The target is a type II toxin-antitoxin system toxin of the RelE/ParE family, from Hymenobacter.

Target sequence: MSETARTVNLTETFLDGLAAIQAYQGQAEAAKGRQLSSAIVDFACDVIGAFPHAYPRHHIPQHPDRDYRRAVFRRDYVLIYRVTENEVTFLLIYGARQNPPDTLPE

Starting nanobody, numbered sequentially along its chain: QVQLVESGGGLVQAGGSLRLSCAASGSLSSFFAIGWYRQAPGKERELVAAIIIRKGSTYYADSVKGRFTISRDNAKNTVYLQMNSLKPEDTAVYYCAAKPASSNRIYWGQGTQVTVSS

A model of the two together, with the target as the first chain:
């Protein structure tokens, strides 16, 4: 039996960050916020889902044995995700000019 | 099992154009995605462009957006990277990479050198 493609998981924390980005960028025009959030989801699910090792390792001292990665979308948004054999899990998204959160959800 | 052969690299003056080709040994429809990476000396390899085969959607790194275009010819089982308005910072080895729809394995070509002189 052939194995299927990696499952892409979007965590609650990632979705919360995405919603905040959509709201902020959609203050003047809601459609622009929705277009941005849709483009980010497409990037995460399709591009990173296909090529999860394309972006640099993100080192987390508390979990040195885990494969975390850090991608930047359009120079503006940092996506933190974890790669396993069968899954890509998006943990966090924040603006590149913002302070990153202190810890990552599992 | 999957073979990818890049061609079209070379030396070009800044502002010039090149078209890279990635010929696949099988039908493009067997892939989920095909992309182009590049690696300059002393730098990490970066994804430059990708096409999601069934959706037809494309991705470009910000450094090349508006200058590079990824496309395909299904009859020739080939994906292209049209590179316009080339800059010295585009100098790198360019690699074709493909992800089959049925596997998480990534297949890589051997690379083609692109050198942009000022």
């Amino acid at each position: 039996m052939s194995e299927t493609a990696r499952t892409v998981n979007l965590t609650e924390t990632f979705l919360d960050g995405l919603a905040a980005i959509q709201a902020y960028q959609g203050q003047a025009e809601a459609a622009k916020g929705r277009q941005l959030s849709s483009a980010i989801v497409d990037f995460a699910c399709d591009v990173i889902g296909a090529f999860p090792h394309a972006y640099p390792r993100h080192h987390i001292p508390q979990h040195p044995d885990r494969d975390y990665r850090r991608a930047v979308f359009r120079r503006d948004y940092v996506l933190i995700y974890r790669v396993t054999e069968n899954e890509v899990t998006f943990l966090l998204i924040y603006g590149a000019r913002q302070n990153p959160p202190d810890t990552l959800p599992e | 099992q999957v073979q990818l052969v890049e061609s079209g690299g070379g030396l070009v003056q800044a502002g010039g154009s090149l078209r890279l080709s990635c010929a696949a040994s099988g039908s493009l429809s067997s892939f989920f995605a095909i992309g182009w990476y590049r690696q300059a000396p002393g730098k990490e390899r970066e994804l430059v462009a990708a096409i999601i085969i069934r959706k037809g959607s494309t991705y470009y790194a910000d450094s090349v957006k508006g200058r590079f275009t990824i496309s395909r010819d299904n009859a020739k089982n080939t994906v292209y990277l049209q590179m316009n308005s080339l800059k010295p910072e585009d100098t790198a080895v360019y690699y074709c990479a493909a992800k089959p729809a049925s596997s998480n394995r990534i297949y890589w070509g051997q690379g083609t050198q692109v050198t942009v002189s000022s």

All structures and changes in binding described here are computed predictions, not laboratory measurements.

The first variant combines F32→N and I106→W. In the starting binder, F32 of CDR1 rests against the target's helical residues D46 and A50, and I106 of CDR3 lies against target F51. The binder bearing both mutations is predicted to underperform the start by a wide margin, and no reliable pose emerges. Lost surface at 32 or added bulk at 106 could be responsible. The starting sequence remains the working design.

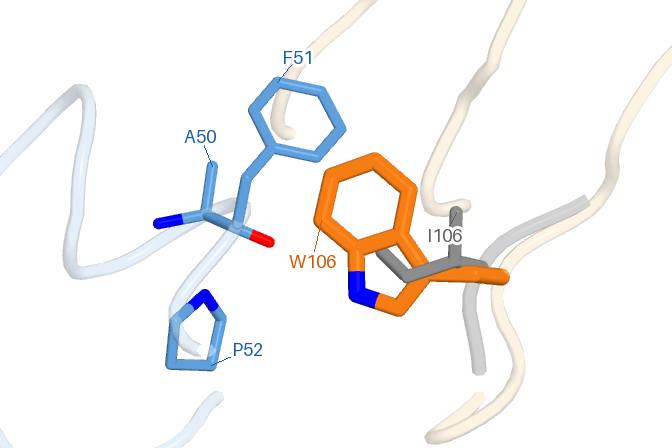
I106→W overlaid on the earlier pose, with the old side chain gray, the new one orange and target A50, F51 and P52 blue. The close-ups each come from a single predicted structure, whose polar contacts are dashed; some don't hold up in repeat predictions, and the text doesn't count them.

Two changes are made to the binder, Y59→D and N104→L. Y59 in CDR2 covers target F43 and V47 and hydrogen-bonds to target Y55, while N104 in CDR3 meets target A5 and R6 and hydrogen-bonds to the R6 backbone. The predicted outcome is a steep decline, with the binder's placement uncertain. Aspartate would bring a charge to a nonpolar patch, and leucine has no side-chain hydrogen-bonding group, so either may contribute.

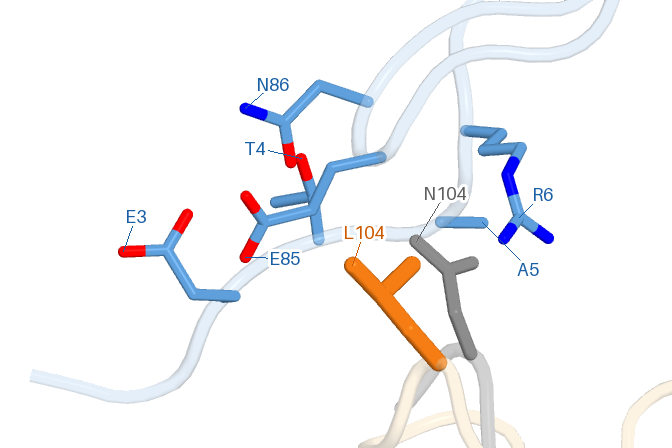
N104→L overlaid on the earlier pose, near target A5, R6 and E85.

The binder is next modified through N104→W alone, replacing the amide that engages target A5 and R6. Its predicted affinity falls. The model cannot place this variant with confidence, but a large indole is plausibly a poor substitute for a small polar group that reaches the target's backbone.

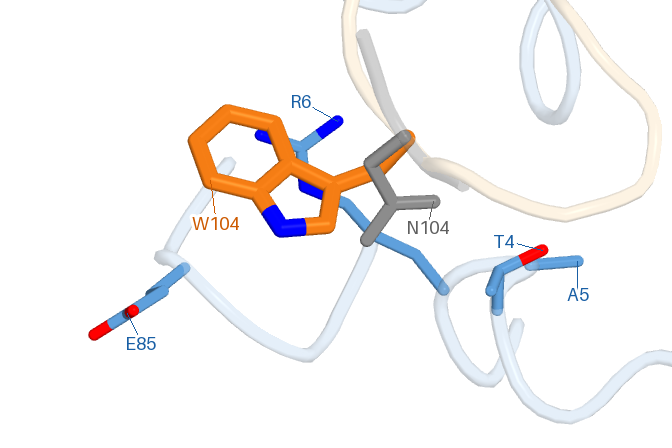
N104→W with target T4, A5, R6 and E85.

The N104→I variant puts a branched hydrocarbon at the same site beside target A5 and R6. It is predicted to bind less well and is dropped. Isoleucine still lies against both residues, but the hydrogen bond to the R6 backbone is gone, which suggests that filling the space is not enough here.

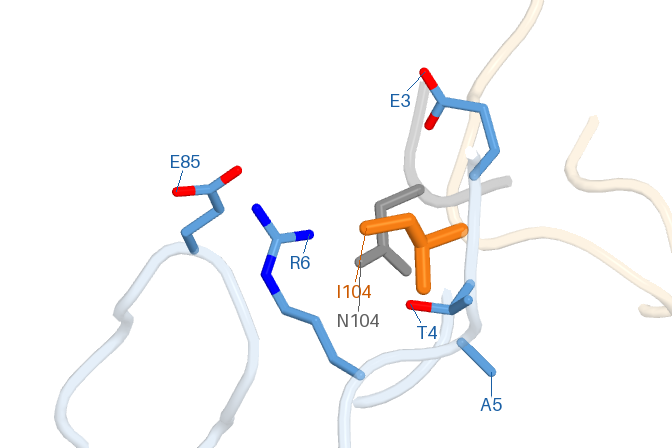
N104→I with target A5, R6 and E85.

Next come I34→Y in CDR1 and S102→Y in CDR3. Binder I34 only grazes target F51, and S102 only grazes target E3. The prediction is that the pair sharply reduces binding, leaving no dependable pose. Such light contacts do not explain the loss. Position 34 usually points into a nanobody's core, however, where a tyrosine might distort the loop.

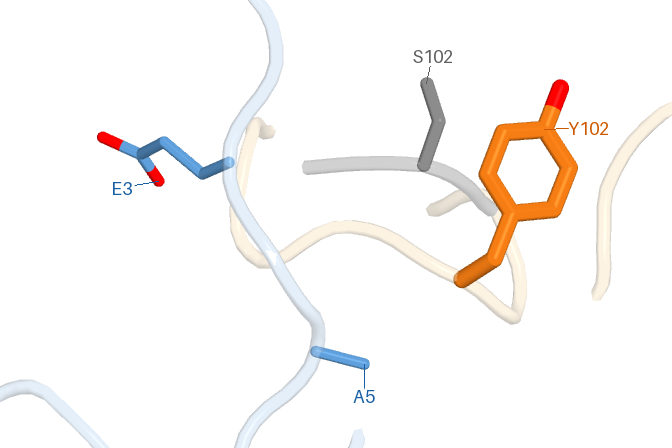
S102→Y with target E3 and A5.

F32→I replaces the binder's ring against target D46 and A50, while S57→V alters a CDR2 residue with no consistent target contact. Predicted engagement of the target wanes greatly, and the complex is poorly defined. Both new residues branch at the β-carbon and could constrain their loops, though their effects cannot be separated.

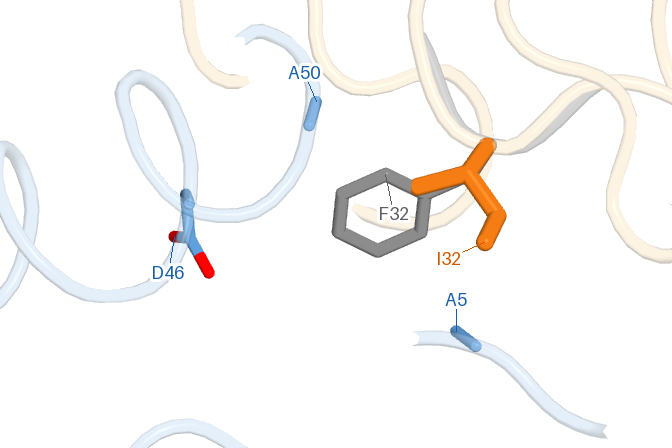
F32→I overlaid on the earlier pose, near target A5, D46 and A50.

Another variant pairs F32→L, again beside target D46 and A50, with G35→E, where the binder's glycine just brushes target F51. In the model, the binder bearing them falls far short of the working design and has no settled position. Glutamate may crowd F51 and bury a charge, so the result says little about leucine itself.

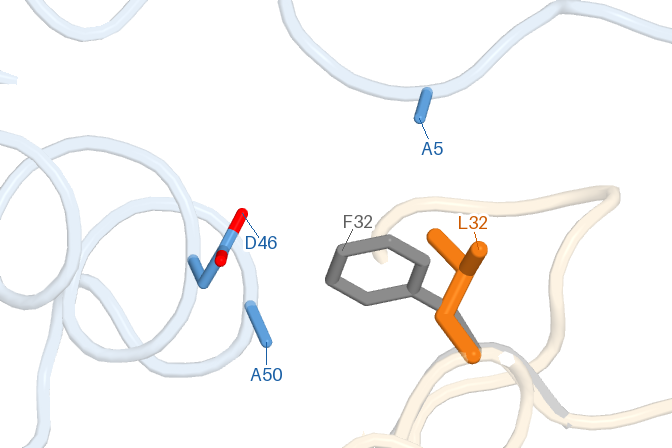
F32→L overlaid on the earlier pose, near target A5, D46 and A50.

Two changes are made in CDR3, A101→G and S103→K. Binder A101 has no steady partner, and S103 lightly touches target E3. The computed outcome is a large decline without a trustworthy pose. Lysine near glutamate looks attractive on paper, but exposed charge pairs often yield little, and glycine may loosen the loop.

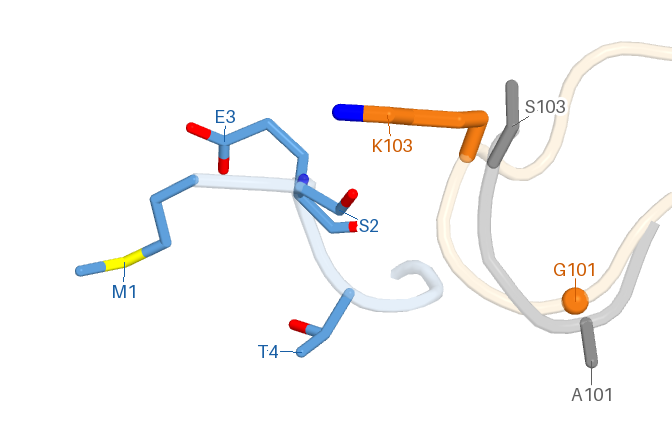
S103→K and A101→G overlaid on the earlier pose, near target M1, S2, E3 and T4.

Through I106→F alone, the binder residue lying against target F51 becomes aromatic. Predicted affinity falls steeply, and no convincing complex forms in the model. Together with the earlier tryptophan variant, this suggests that the space beside F51 suits a compact aliphatic side chain better than a second ring.

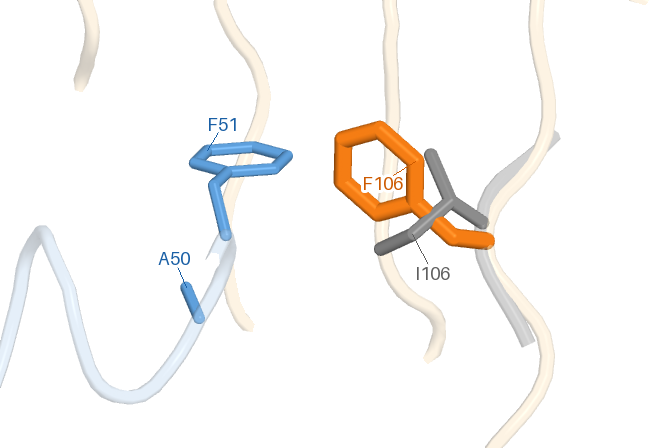
I106→F overlaid on the earlier pose, near target A50 and F51.

The G35→S and S57→N variant alters the binder's glycine at the edge of target F51 and a serine with no regular contact. It is predicted to bind much worse, with no clear pose, and is dropped. Even a small side chain at 35 may obstruct F51, although the asparagine cannot be ruled out.

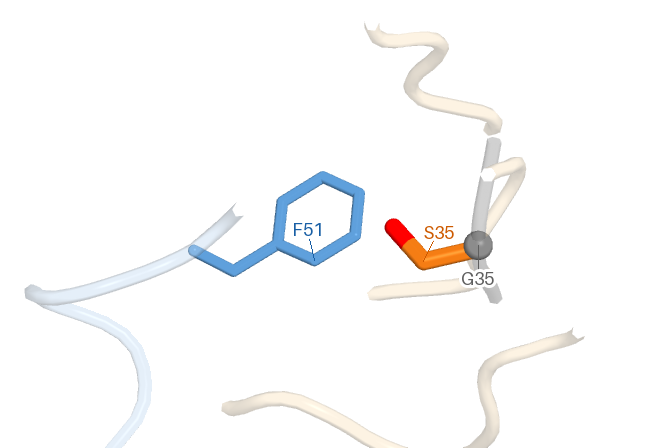
G35→S with target F51.

The next mutation is A33→F, at a CDR1 alanine that sits directly against target F51. The prediction is a drastic reduction in binding, and the binder's position becomes uncertain. The likely reason is steric: where a methyl group already reaches the target's ring, a phenyl group has little room.

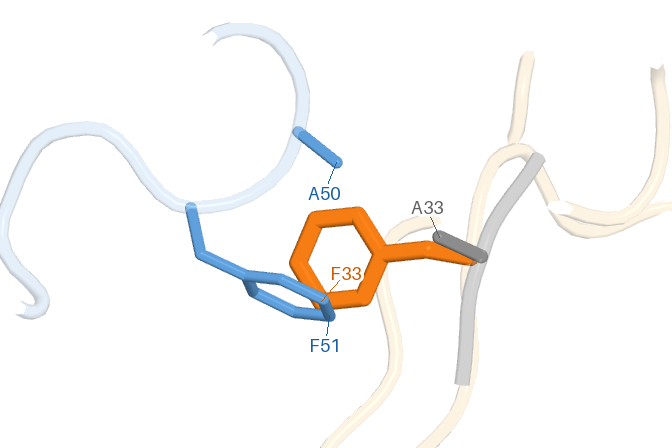
A33→F overlaid on the earlier pose, near target A50 and F51.

Y59→F removes the hydroxyl from the binder's ring that covers target F43 and V47 and hydrogen-bonds to target Y55. Predicted engagement intensifies greatly, and this variant becomes the working design. The hydrogen bond disappears, but F59 keeps the packing on F43 and V47. Elsewhere, binder K99 gains contact with target F51, and binder S103 with target E3. The hydroxyl may have cost more to bury than its bond repaid, or kept the binder from seating closely.

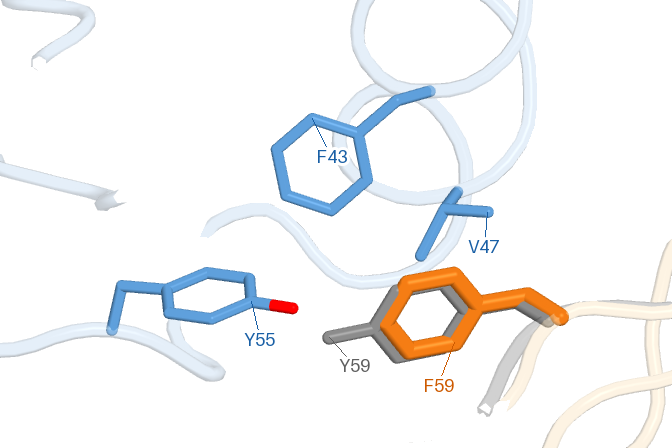
Y59→F with target F43, V47 and Y55.

F59→I then exchanges that ring, lying on target F43 and V47, for a branched aliphatic group. The binder bearing it is predicted to do far worse than the working design and lacks a credible pose. Hydrophobicity alone seems insufficient, and the patch probably needs the reach and flat face of a phenyl ring. F59 stays.

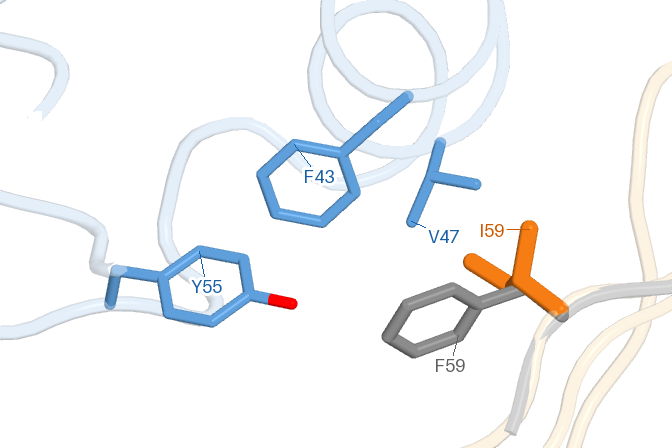
F59→I overlaid on the earlier pose, near target F43, V47 and Y55.

Two positive charges are introduced with A97→R and S103→K. Binder A97, at the base of CDR3, skims target F51, and S103 now rests on target E3. The predicted outcome is a severe decline with an unresolved pose. Arginine may be too large and polar for the surroundings of F51, though lysine at 103 is shared with an earlier losing pair and could also contribute.

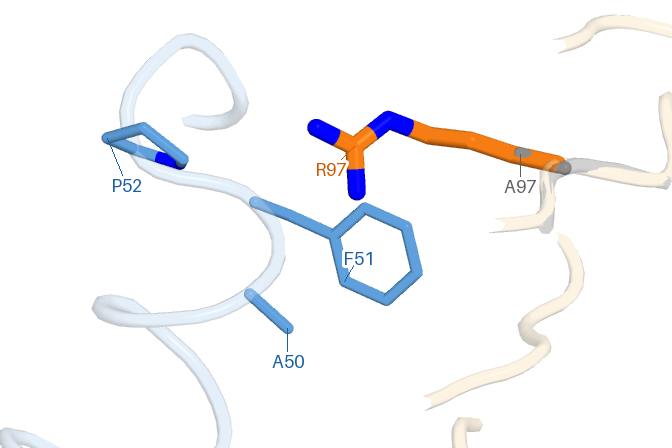
A97→R overlaid on the earlier pose, near target A50, F51 and P52.

The binder is modified through K99→W and I106→M, both in CDR3. K99 lies along target A50 and F51, and I106 also meets F51. Predicted affinity falls a long way, and the model finds no secure placement. Tryptophan may overfill a space that suits lysine's slender chain, or methionine may fit less snugly than isoleucine.

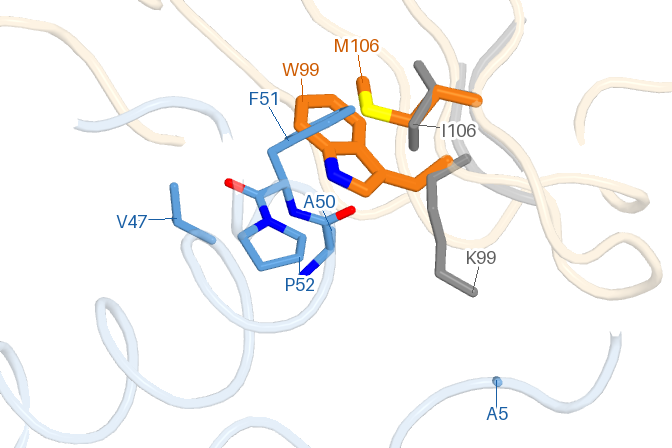
K99→W and I106→M overlaid on the earlier pose, near target V47, A50 and F51.

The I34→V and S102→Y variant alters two lightly engaged binder residues, I34 near target F51 and S102 near target E3, T4 and A5. It is predicted to bind better and is kept as the working design. Both new residues remain marginal contacts, while binder N104 gains packing on target E3 and S103 loses it. These shifts do not clearly explain the gain, and neither mutation can take sole credit. Since Y102 is accommodated here, I34→Y becomes the likelier cause of the earlier loss, although the background then differed.

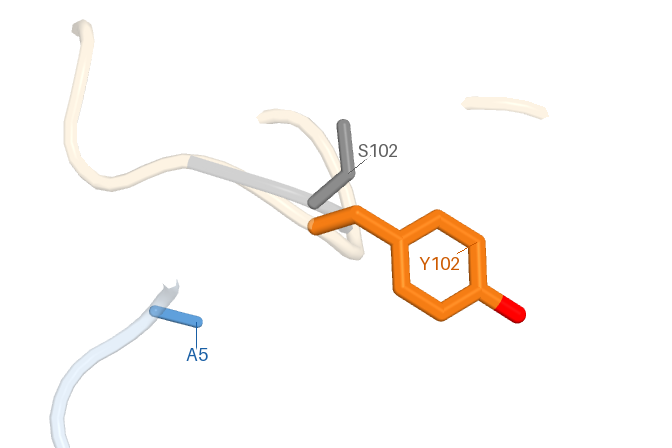
S102→Y with target A5.

Next are A101→G and Y102→R, where binder A101 brushes target A5 and Y102 brushes target E3, T4 and A5. The pair is predicted to reduce binding heavily and gives no reliable pose. Both variants containing G101 fare badly, consistent with a loop made too flexible, but each also adds a positive charge.

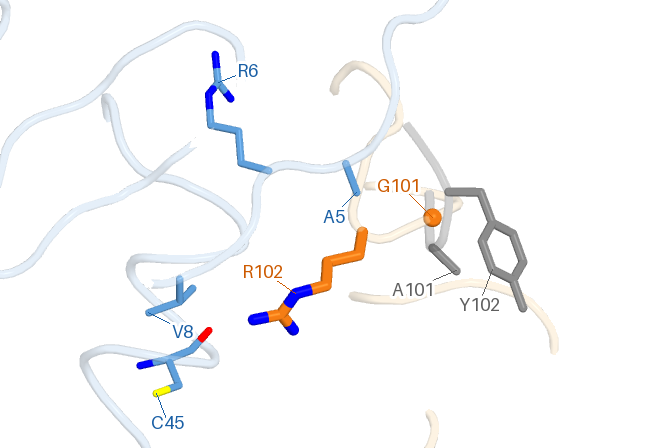
Y102→R and A101→G overlaid on the earlier pose, near target A5, R6, V8 and C45.

S30→I changes a CDR1 residue with no lasting target contact, and I52→V shortens a CDR2 residue that presses on target D46. Predicted engagement wanes sharply. I30 still finds no steady partner, and V52 now scarcely reaches D46. That weakened packing is the visible explanation, although an indirect effect of I30 remains possible.

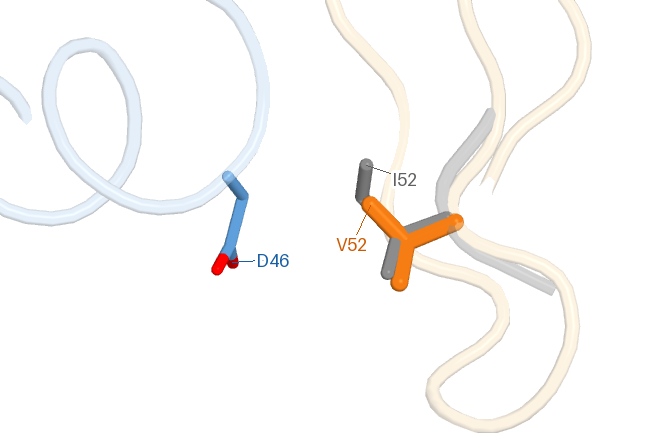
I52→V with target D46.

F32→Q replaces the ring against target D46 and A50, and A50→V enlarges the binder's own A50, a CDR2 residue that only grazes target F51. The binder bearing both is predicted to outperform the working design, and both are carried forward. Q32 keeps contact with target A50 but not D46, while V50 now packs against F51. Binder L47 also regains packing on F51, and binder K55 on D46. Valine plausibly fills a small gap, and glutamine may suit a partly exposed edge, but their contributions are not isolated.

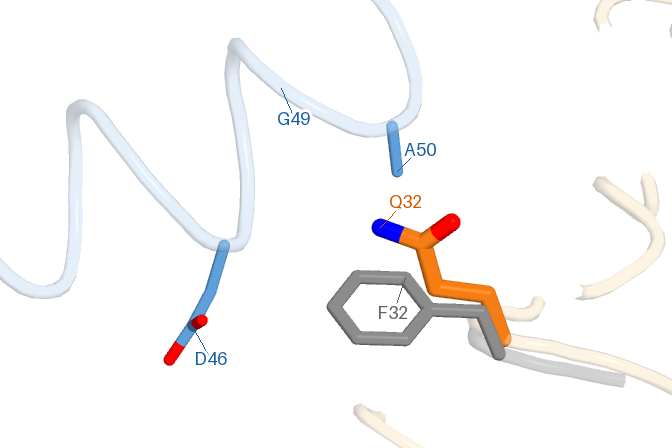
F32→Q with target D46, G49 and A50.

This variant is the best overall. It carries F32→Q, I34→V, A50→V, Y59→F and S102→Y, has a confidently modelled interface, and is predicted to bind far better than the start.

Final sequence: QVQLVESGGGLVQAGGSLRLSCAASGSLSSFQAVGWYRQAPGKERELVAVIIIRKGSTFYADSVKGRFTISRDNAKNTVYLQMNSLKPEDTAVYYCAAKPAYSNRIYWGQGTQVTVSS

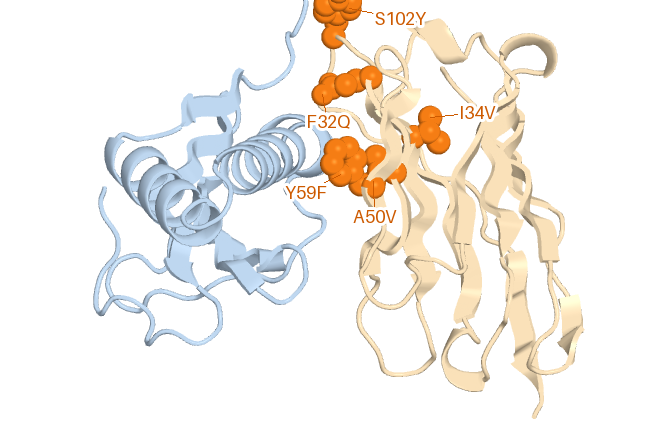
The final complex, with the target pale blue, the binder pale orange and the side chains that differ from the start as orange spheres.

The predictions favor a binder that closely surrounds target F51, using A33, Y37, L47, V50, I106 and the nonpolar stem of K99. There is little apparent room to spare. Aromatic replacements at 33 and 106 are each disfavored on their own, and paired mutations also caution against bulk or added charge at 34, 35, 97 and 99. The modest step to valine at 50 is the only enlargement around F51 that appears in an improved design.

Along the target's helix, the patch at F43 and V47 favors phenylalanine at binder position 59 over tyrosine or isoleucine, the clearest single lesson of the series. Target D46 is met by binder I52, which seems best left at full length, and by a salt bridge from binder K55. Position 32 need not be aromatic, at least as glutamine alongside V50.

At the polar margins, the predictions favor asparagine at binder position 104, which in the final model hydrogen-bonds to the backbone of target R6 and E85, over large or purely hydrophobic replacements. Binder D62 forms a salt bridge with target R75, while binder K65 sits near the like charge of target R74, though neither position was varied. Glycine at 101 and positive charges at 102 or 103 appear only in losing pairs and are best treated with caution.